Substitutions in a minibinder against ureidoglycolate lyase

The target was ureidoglycolate lyase from Bacillota.

Target sequence: MRTIKLEPLTVEAFAPFGSFTDVMNPSGPHLCGEFHTFYRDGARHFSDGQLPMGFSPLVVKNHGYRVDSVEYHTHSCEGIMPINDDAVLHVTPAGGAPDTTATKAFLVPKGTIVSLYPGVYHLTPLPRHEAELHALVVLPERAYANDFALVELDEESAFEIEV

Starting binder sequence: MIAELAGLSPEEQRRVIRELGQQFLRESGNLAELYRKFSRLMSELAEAAMKHFTSEQSARLNRFASEVYEEVADQLEERDAQ

Folding the sequences together gives this model.
Amino acid sequence: MRTIKLEPLTVEAFAPFGSFTDVMNPSGPHLCGEFHTFYRDGARHFSDGQLPMGFSPLVVKNHGYRVDSVEYHTHSCEGIMPINDDAVLHVTPAGGAPDTTATKAFLVPKGTIVSLYPGVYHLTPLPRHEAELHALVVLPERAYANDFALVELDEESAFEIEV
Amino acid sequence: MIAELAGLSPEEQRRVIRELGQQFLRESGNLAELYRKFSRLMSELAEAAMKHFTSEQSARLNRFASEVYEEVADQLEERDAQ
């Protein structure tokens, strides 16, 4: 079983997998009014535009960091924002059978939204410290029924994240 | 053909994506049309990746497409400001 070390979320390291923006400490291009500052388009979320975008609470119990399966969606990016805890998020580039030698695991700070490119393998984010993680997920409505694939990892491809 | 990108060098892949982006710009009257074309491209890249691309190619092409979208969206904004 492969072990993958948790790493900080940086623009350079995450670029192969998607984009992200920090809601609590935003930076980049912005527009200012008298009472607000709007930091525009810090994370990019492609979708084919055919279905309404759903905003779905997700609750994940702490169950360790062993990963035996991954999922993907091909018609939309997936938005994920941890709310109550930092999250451990593993990602593998799209392409054929998942190549977990290219897998990275990122620490996603609470209040940061990530947007994963279509086809990027991933799974539910994992709580870093709390008994359970509460996160917001952004996908087109009913993606789990109409744009979802789950891939089981064989023993050689399965991995554990070292936090 | 998106699948044909698998046979190209990284330099050629970037060039093809940039050429597609410029074509999308010429075909698009506004940002919404441009966004729709790039979103379809991203979906097509994901589907092609499952059959034709290595992990390295897929990661690279996603990055190229996202970068080109930003360049082309900026160009469209500049065009519309004239």
């Amino acid at each position: 079983m492969r072990t993958i070390k948790l790493e900080p979320l940086t623009v350079e390291a995450f670029a192969p997998f998607g984009s992200f923006t920090d809601v609590m400490n935003p930076s980049g291009p912005h527009l200012c009014g008298e009472f607000h500052t709007f930091y525009r388009d810090g994370a990019r979320h492609f979708s084919d535009g055919q279905l309404p975008m759903g905003f779905s609470p997700l609750v994940v119990k702490n169950h360790g960091y062993r990963v035996d399966s991954v999922e993907y969606h091909t018609h939309s990016c997936e938005g994920i924002m941890p709310i109550n805890d930092d999250a451990v998020l593993h990602v593998t580039p799209a392409g054929g059978a998942p190549d977990t030698t290219a897998t990275k695991a990122f620490l996603v700070p609470k209040g940061t939204i990530v947007s994963l490119y279509p086809g990027v393998y991933h799974l539910t984010p994992l709580p870093r410290h709390e008994a359970e993680l509460h996160a917001l997920v952004v996908l087109p409505e009913r993606a789990y029924a109409n744009d979802f694939a789950l891939v089981e990892l064989d023993e050689e491809s399965a991995f554990e994240i070292e936090v | 053909m998106i699948a044909e990108l698998a046979g190209l060098s990284p330099e050629e892949q970037r060039r093809v994506i940039r050429e597609l982006g410029q074509q999308f710009l010429r075909e698009s009257g506004n940002l919404a049309e441009l966004y729709r074309k790039f979103s379809r491209l991203m979906s097509e890249l994901a589907e092609a990746a499952m059959k034709h691309f290595t992990s390295e190619q897929s990661a690279r092409l996603n990055r190229f497409a996202s970068e080109v979208y930003e360049e082309v969206a900026d160009q469209l904004e500049e065009r519309d400001a004239q």

All structures and outcomes here were predicted rather than measured, and real binding may differ.

Round 1 modeled binder Arg63 to Val, which appeared to enhance binding greatly. On helix 4, valine lay against target Ala15 and Pro16 as arginine had, and a compact hydrocarbon probably suited that nonpolar patch better than a long, charged chain. Binder Met50 also reached target Tyr121 and binder Asn62 gained a hydrogen bond to the target Pro16 backbone, while binder Ser66 stopped packing against target Tyr117. This design became the baseline.

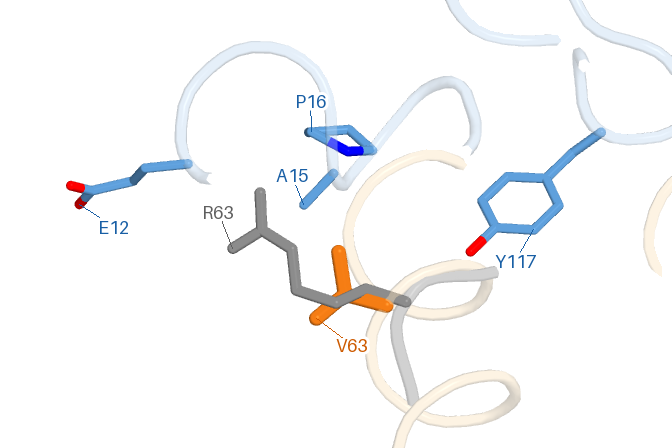
Binder Arg63 to Val, with the old side chain gray, the new one orange, and target Glu12, Ala15, Pro16 and Tyr117 blue. Here and below, any dashes link polar atoms that lie close in one sampled model; the text follows the consensus of the predictions, so the two can differ.

In round 2, what binder Met42 to Leu and Asn62 to Lys did was sharply reduce predicted binding. Met42, on helix 3, had rested against target Phe46, Tyr117 and Pro118, and Asn62 had bridged target Pro16 and Tyr117. The variant could not be placed reliably, so neither substitution could be singled out.

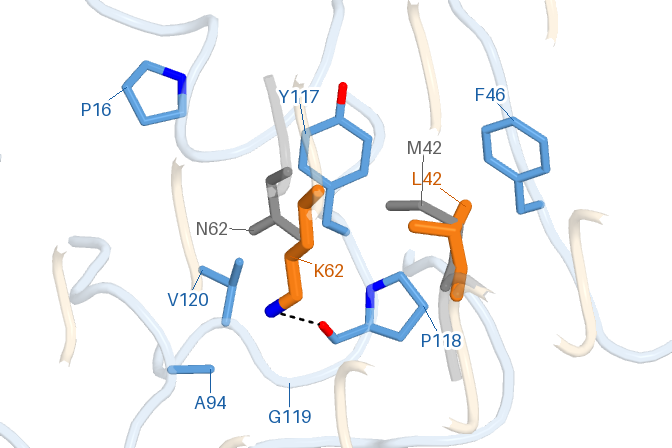
Binder Met42 to Leu and Asn62 to Lys, with target Pro16, Phe46, Tyr117 and Pro118.

Were the binder to take on round 3's Ser39 to Gly, Ser55 to Ala and Val68 to Ala, the expected result would be little change in binding. Gly39 gave up a hydrogen bond to the target Ser47 backbone, Ala55 gave up one to target Asp99, and position 68 stayed off the interface. New contacts, including a salt bridge from binder Glu70 to target Arg44, may have compensated. The baseline stood.

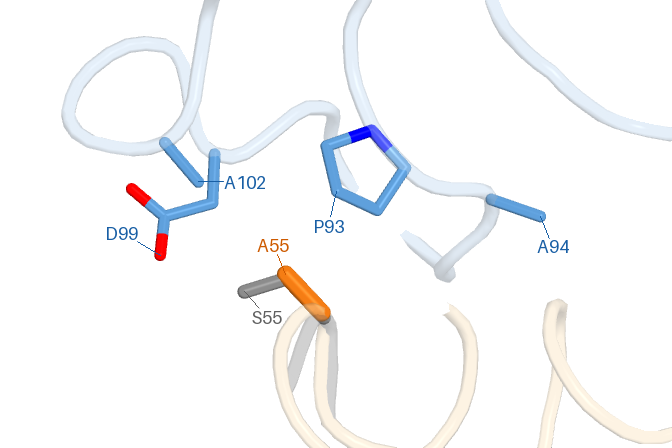
Binder Ser55 to Ala, with target Pro93, Ala94, Asp99 and Ala102.

With binder Ser55 to Ala alone in round 4, the modeled complex seemed about as tightly bound. This helix 4 residue kept its contact with target Pro93 and traded its hydrogen bond to target Asp99 for simple packing, suggesting that the hydroxyl was dispensable. The baseline was unchanged.

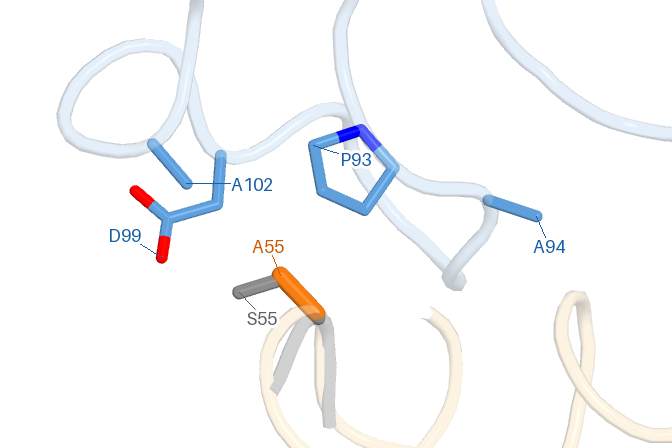
Binder Ser55 to Ala beside target Pro93 and Asp99.

Round 5 modeled binder Ser39 to Val, which appeared to impair binding severely. Valine touched target Phe46, Ser47 and Asp48 but lacked serine's hydrogen bond to the Ser47 backbone, and binder Tyr35 lost its bond to the target His45 backbone. Since glycine had been tolerated in round 3, crowding by the branched side chain was a likelier cause than the missing hydroxyl.

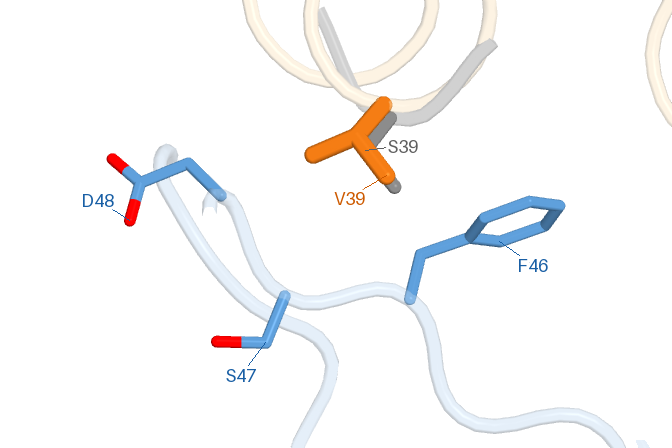
Binder Ser39 to Val, with target Phe46, Ser47 and Asp48.

In round 6, binder Leu31 to Tyr basically left predicted binding as it was. Neither side chain made lasting contact with the target from this part of helix 3, and the substitution was not kept.

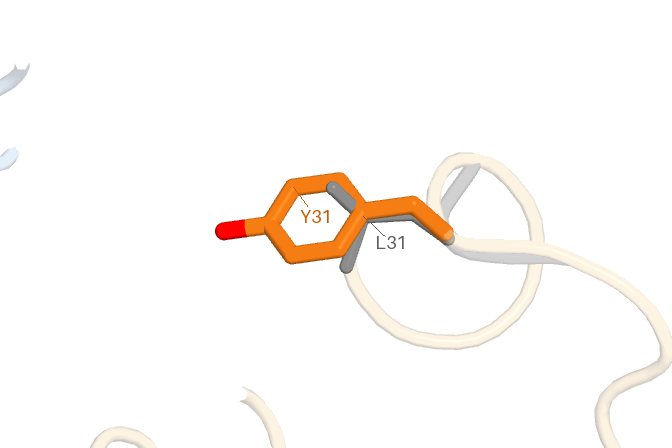
Binder Leu31 to Tyr, with no target residue near enough to draw.

Were the binder to adopt round 7's Ser55 to Arg and Tyr69 to Gln, the predicted result would be a large loss of binding. No dependable pose emerged. Arginine may have been too bulky beside target Pro93, or glutamine may have poorly replaced the ring that lay against target Arg44 and Phe46.

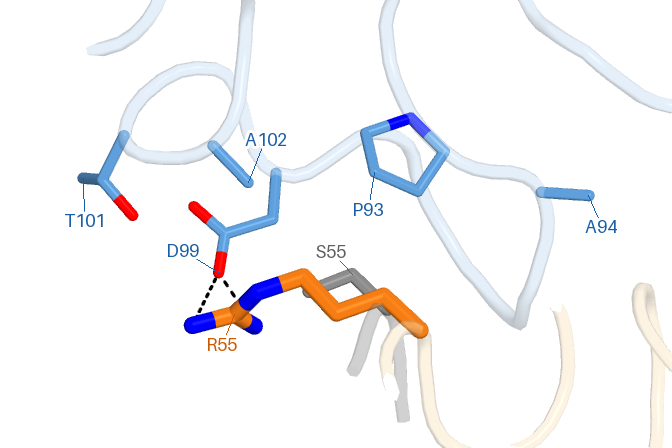
Binder Ser55 to Arg, with target Pro93, Asp99 and Thr101.

With binder Ser39 to Val and Met50 to Tyr in round 8, the modeled complex seemed far more loosely bound. Tyr50 kept methionine's contacts with target Tyr72, Ala94 and Tyr121, added Gly95 and Gly96, and hydrogen bonded to the Gly119 backbone, while binder Ser58 lost its packing against target Ala94. Val39 had been very costly alone, so tyrosine's own effect remained unclear.

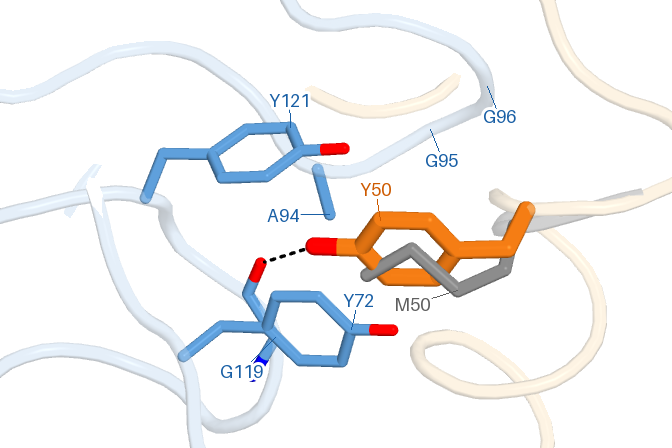
Binder Met50 to Tyr, with target Tyr72, Ala94, Gly119 and Tyr121.

Round 9 modeled binder Met1 to Arg, Tyr35 to Ala and Ser55 to Ala, which together appeared to enhance binding. Position 1 stayed clear of the target, and Ala55 sat as in round 4. Ala35 gave up tyrosine's packing against target Phe46 and its hydrogen bonds to the target His45 and Ser47 backbones. The contacts did not explain the gain. All three substitutions entered the baseline.

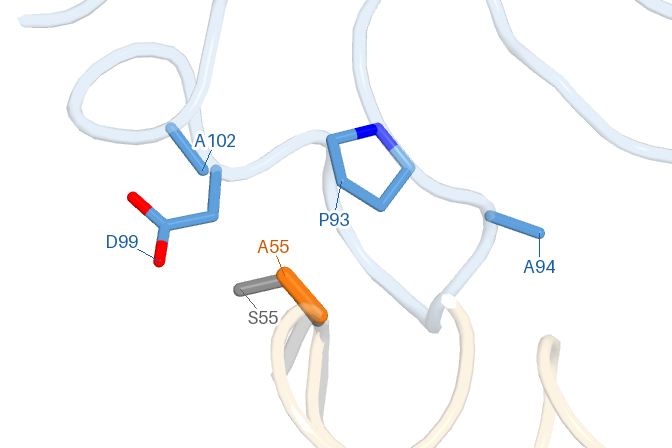
Binder Ser55 to Ala near target Pro93, Ala94 and Asp99.

In round 10, what binder Ser66 to Ala did was leave predicted binding essentially unchanged. Serine had hydrogen bonded from helix 4 to target Tyr117, which alanine only grazed, so that bond probably contributed little. The baseline kept serine.

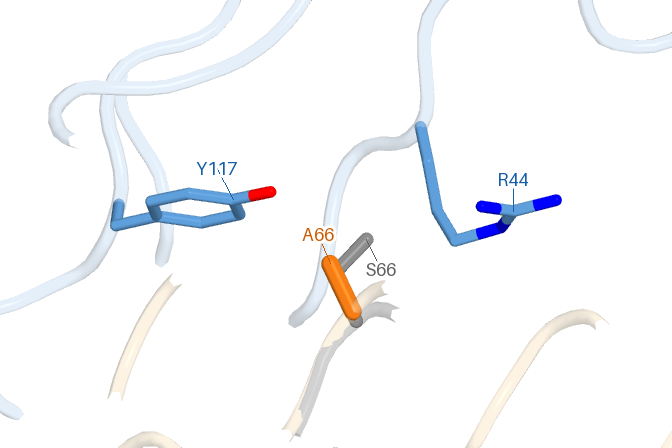
Binder Ser66 to Ala, with target Arg44 and Tyr117.

Were the binder to take on round 11's Met42 to Phe, Ala46 to Lys and Glu70 to Trp, binding would be expected to fall steeply. Met42 and Ala46 had both fitted against target Pro118, whereas Glu70 had only brushed target Arg44. The variant's placement was uncertain. Crowding near Pro118 was plausible, though no substitution was isolated.

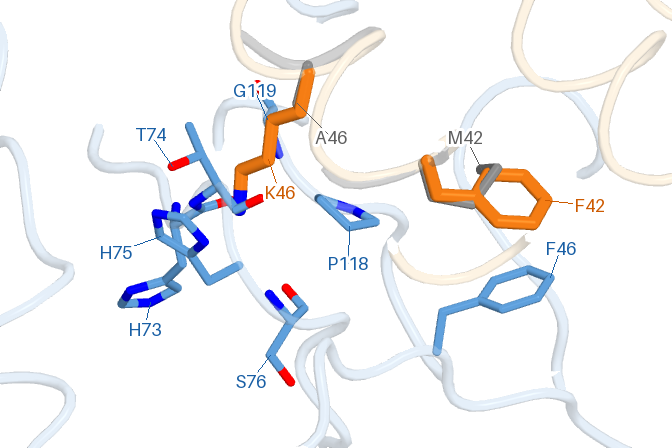
Binder Met42 to Phe and Ala46 to Lys laid onto the baseline pose, with target Phe46, Thr74 and Pro118.

With binder Ala46 to Leu and Phe53 to Thr in round 12, the predicted complex seemed much more loosely bound. Again there was no trustworthy pose. Phe53, in a binder loop, had scarcely reached target Gly95, while Ala46 had nestled against target Thr74 and Pro118. Leucine may have overfilled that space, although a disturbed loop could not be excluded.

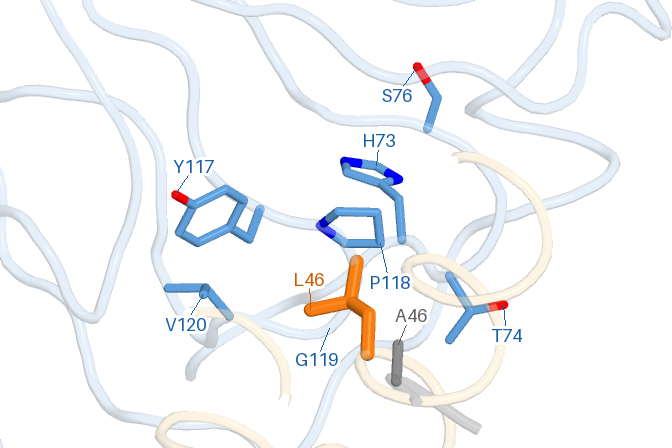
Binder Ala46 to Leu laid onto the baseline pose, with target Thr74, Tyr117 and Pro118.

Round 13 modeled binder Glu47 to Thr, Phe53 to Ile and Ser58 to Asp, which appeared to impair binding greatly. Glu47 had touched target Thr74 and hydrogen bonded to target His75, and Ser58 had bonded to the target Ala94 backbone. Threonine has less reach than glutamate, and aspartate lacks serine's hydrogen bond donor, but without a reliable pose these explanations stayed tentative.

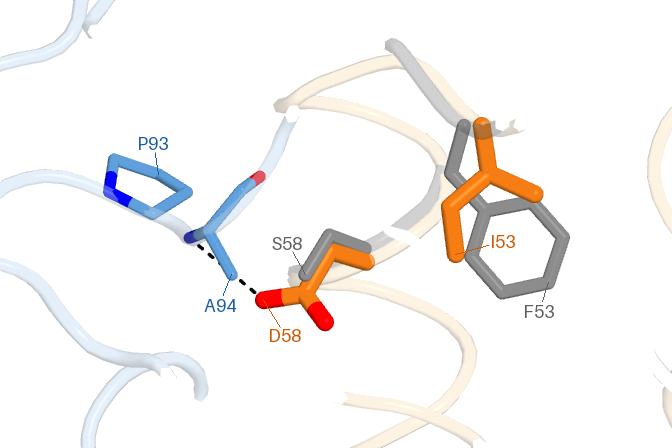
Binder Ser58 to Asp and Phe53 to Ile, with target Pro93 and Ala94.

In round 14, what binder Ser43 to Val and Ser58 to Val did was reduce predicted binding. The serines had hydrogen bonded to the backbones of target Thr74 and Ala94, respectively. Val43 instead leaned on target Asp48 and His75, and Val58 merely touched Ala94. Bonds from binder Ser39 and Ala49 to the target backbone also vanished. These target loops seemed to prefer a hydroxyl at one or both positions.

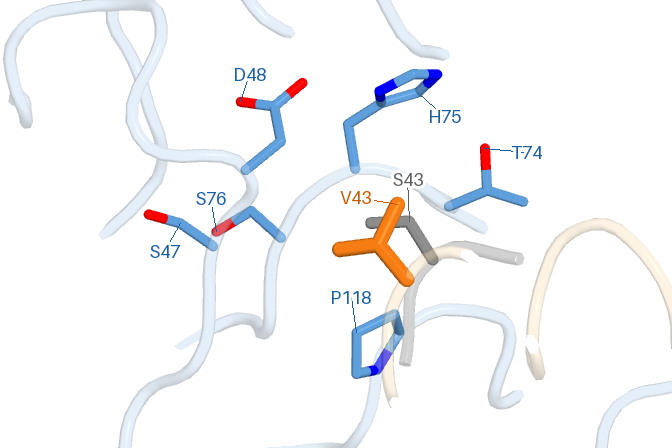
Binder Ser43 to Val, with target Asp48, Thr74 and His75.

Were the binder to adopt round 15's Tyr69 to Phe, the computed result would be a loss of binding. The ring still lay against target Arg44 and Phe46. Elsewhere, binder Asn62 lost its bond to the target Pro16 backbone and binder Ser66 gained packing against target Tyr117. The hydroxyl seemed useful, although its local contacts did not show why.

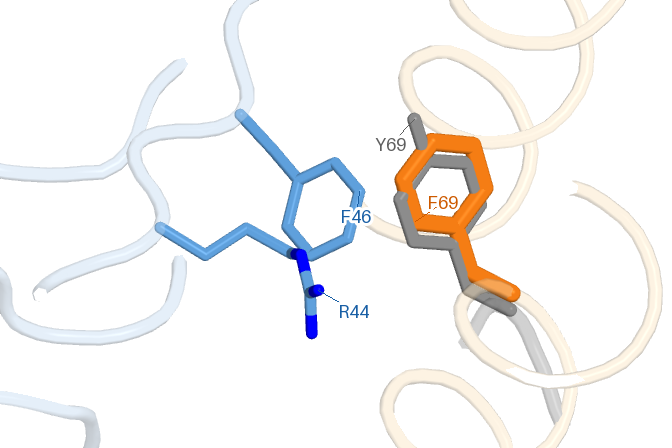
Binder Tyr69 to Phe, with target Arg44 and Phe46.

With binder Leu61 to Phe and Ala73 to Leu in round 16, the modeled complex seemed more tightly bound. Neither helix 4 position had held steady contact with the target, and afterward only Leu73 grazed it, at Arg44. Binder Met50 and Asn62 gained packing against target Gly95 and Pro16, respectively, while backbone hydrogen bonds to target Gly96 were lost. The larger side chains may have helped indirectly by adjusting how the helices sat. Both joined the baseline.

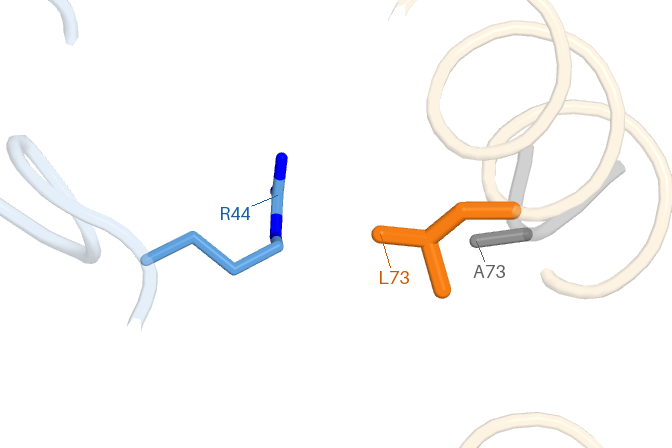
Binder Ala73 to Leu, with target Arg44.

Round 17 modeled binder Ala55 to Ile, which appeared to weaken binding greatly. Isoleucine still met target Pro93 and Asp99, but binder Met50, Ala59 and Asn62 lost packing against target Tyr121, Pro93 and Pro16, respectively. Where serine and alanine had both fitted, the extra bulk probably pushed the binder away.

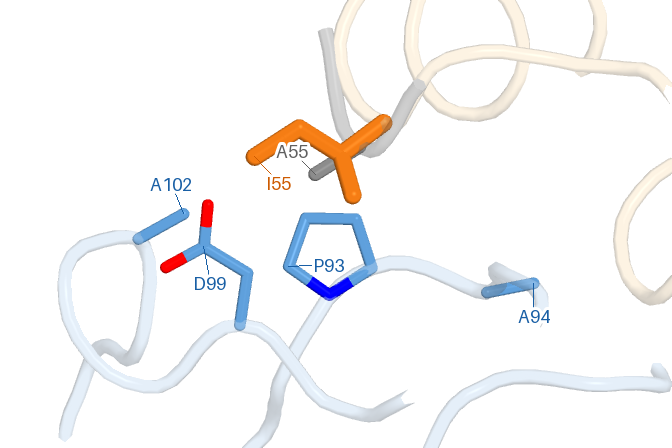
Binder Ala55 to Ile, with target Pro93, Ala94 and Asp99.

In round 18, binder Lys37 to Gly basically left predicted binding where it was. This helix 3 position had no persistent target contact before or after, and the baseline kept lysine.

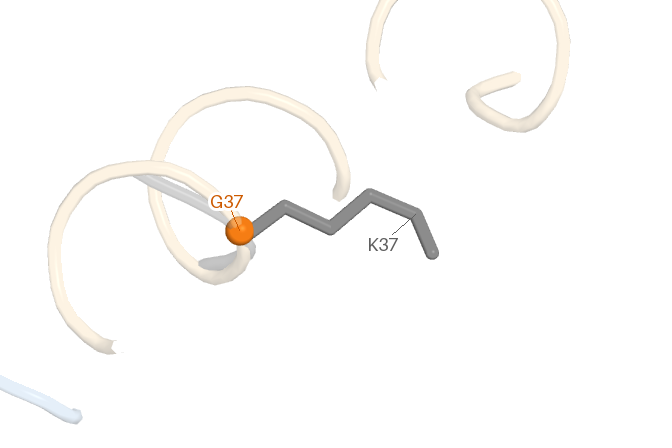
Binder Lys37 to Gly, with no target residue near enough to draw.

The best design was the round 16 baseline, predicted to bind far better than the start. It carried Met1 to Arg, Tyr35 to Ala, Ser55 to Ala, Leu61 to Phe, Arg63 to Val and Ala73 to Leu, and its interface was modeled with confidence.

Final binder sequence: RIAELAGLSPEEQRRVIRELGQQFLRESGNLAELARKFSRLMSELAEAAMKHFTAEQSARFNVFASEVYEEVLDQLEERDAQ

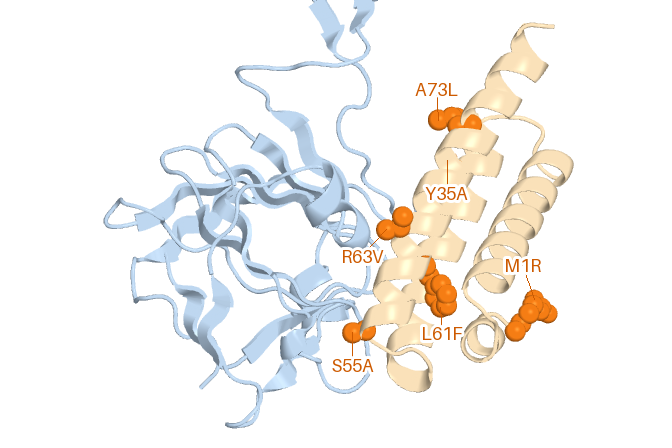
The final complex, with the target pale blue, the binder pale orange and the side chains that differ from the start as orange spheres.

Overall, the predictions favored a close fit of binder helices 3 and 4 against a surface made mostly of target loops. The clearest gain came from a compact nonpolar residue at binder position 63, facing target Ala15 and Pro16. Further packing came from binder Met42 against target Phe46, Tyr117 and Pro118, binder Met50 against target Tyr72, Ala94 and Tyr121, and binder Tyr69, preferred over phenylalanine, against target Arg44 and Phe46. The favored designs also kept a small Ala46 and the hydrogen bonding Ser43, Glu47, Ser58 and Asn62 on the binder, although these, like both methionines, were changed only in combinations. Larger hydrophobic residues helped as a pair at binder positions 61 and 73, outside the main contact area. At binder positions 39 and 55, the predictions favored keeping side chains small and avoiding branched ones such as valine or isoleucine.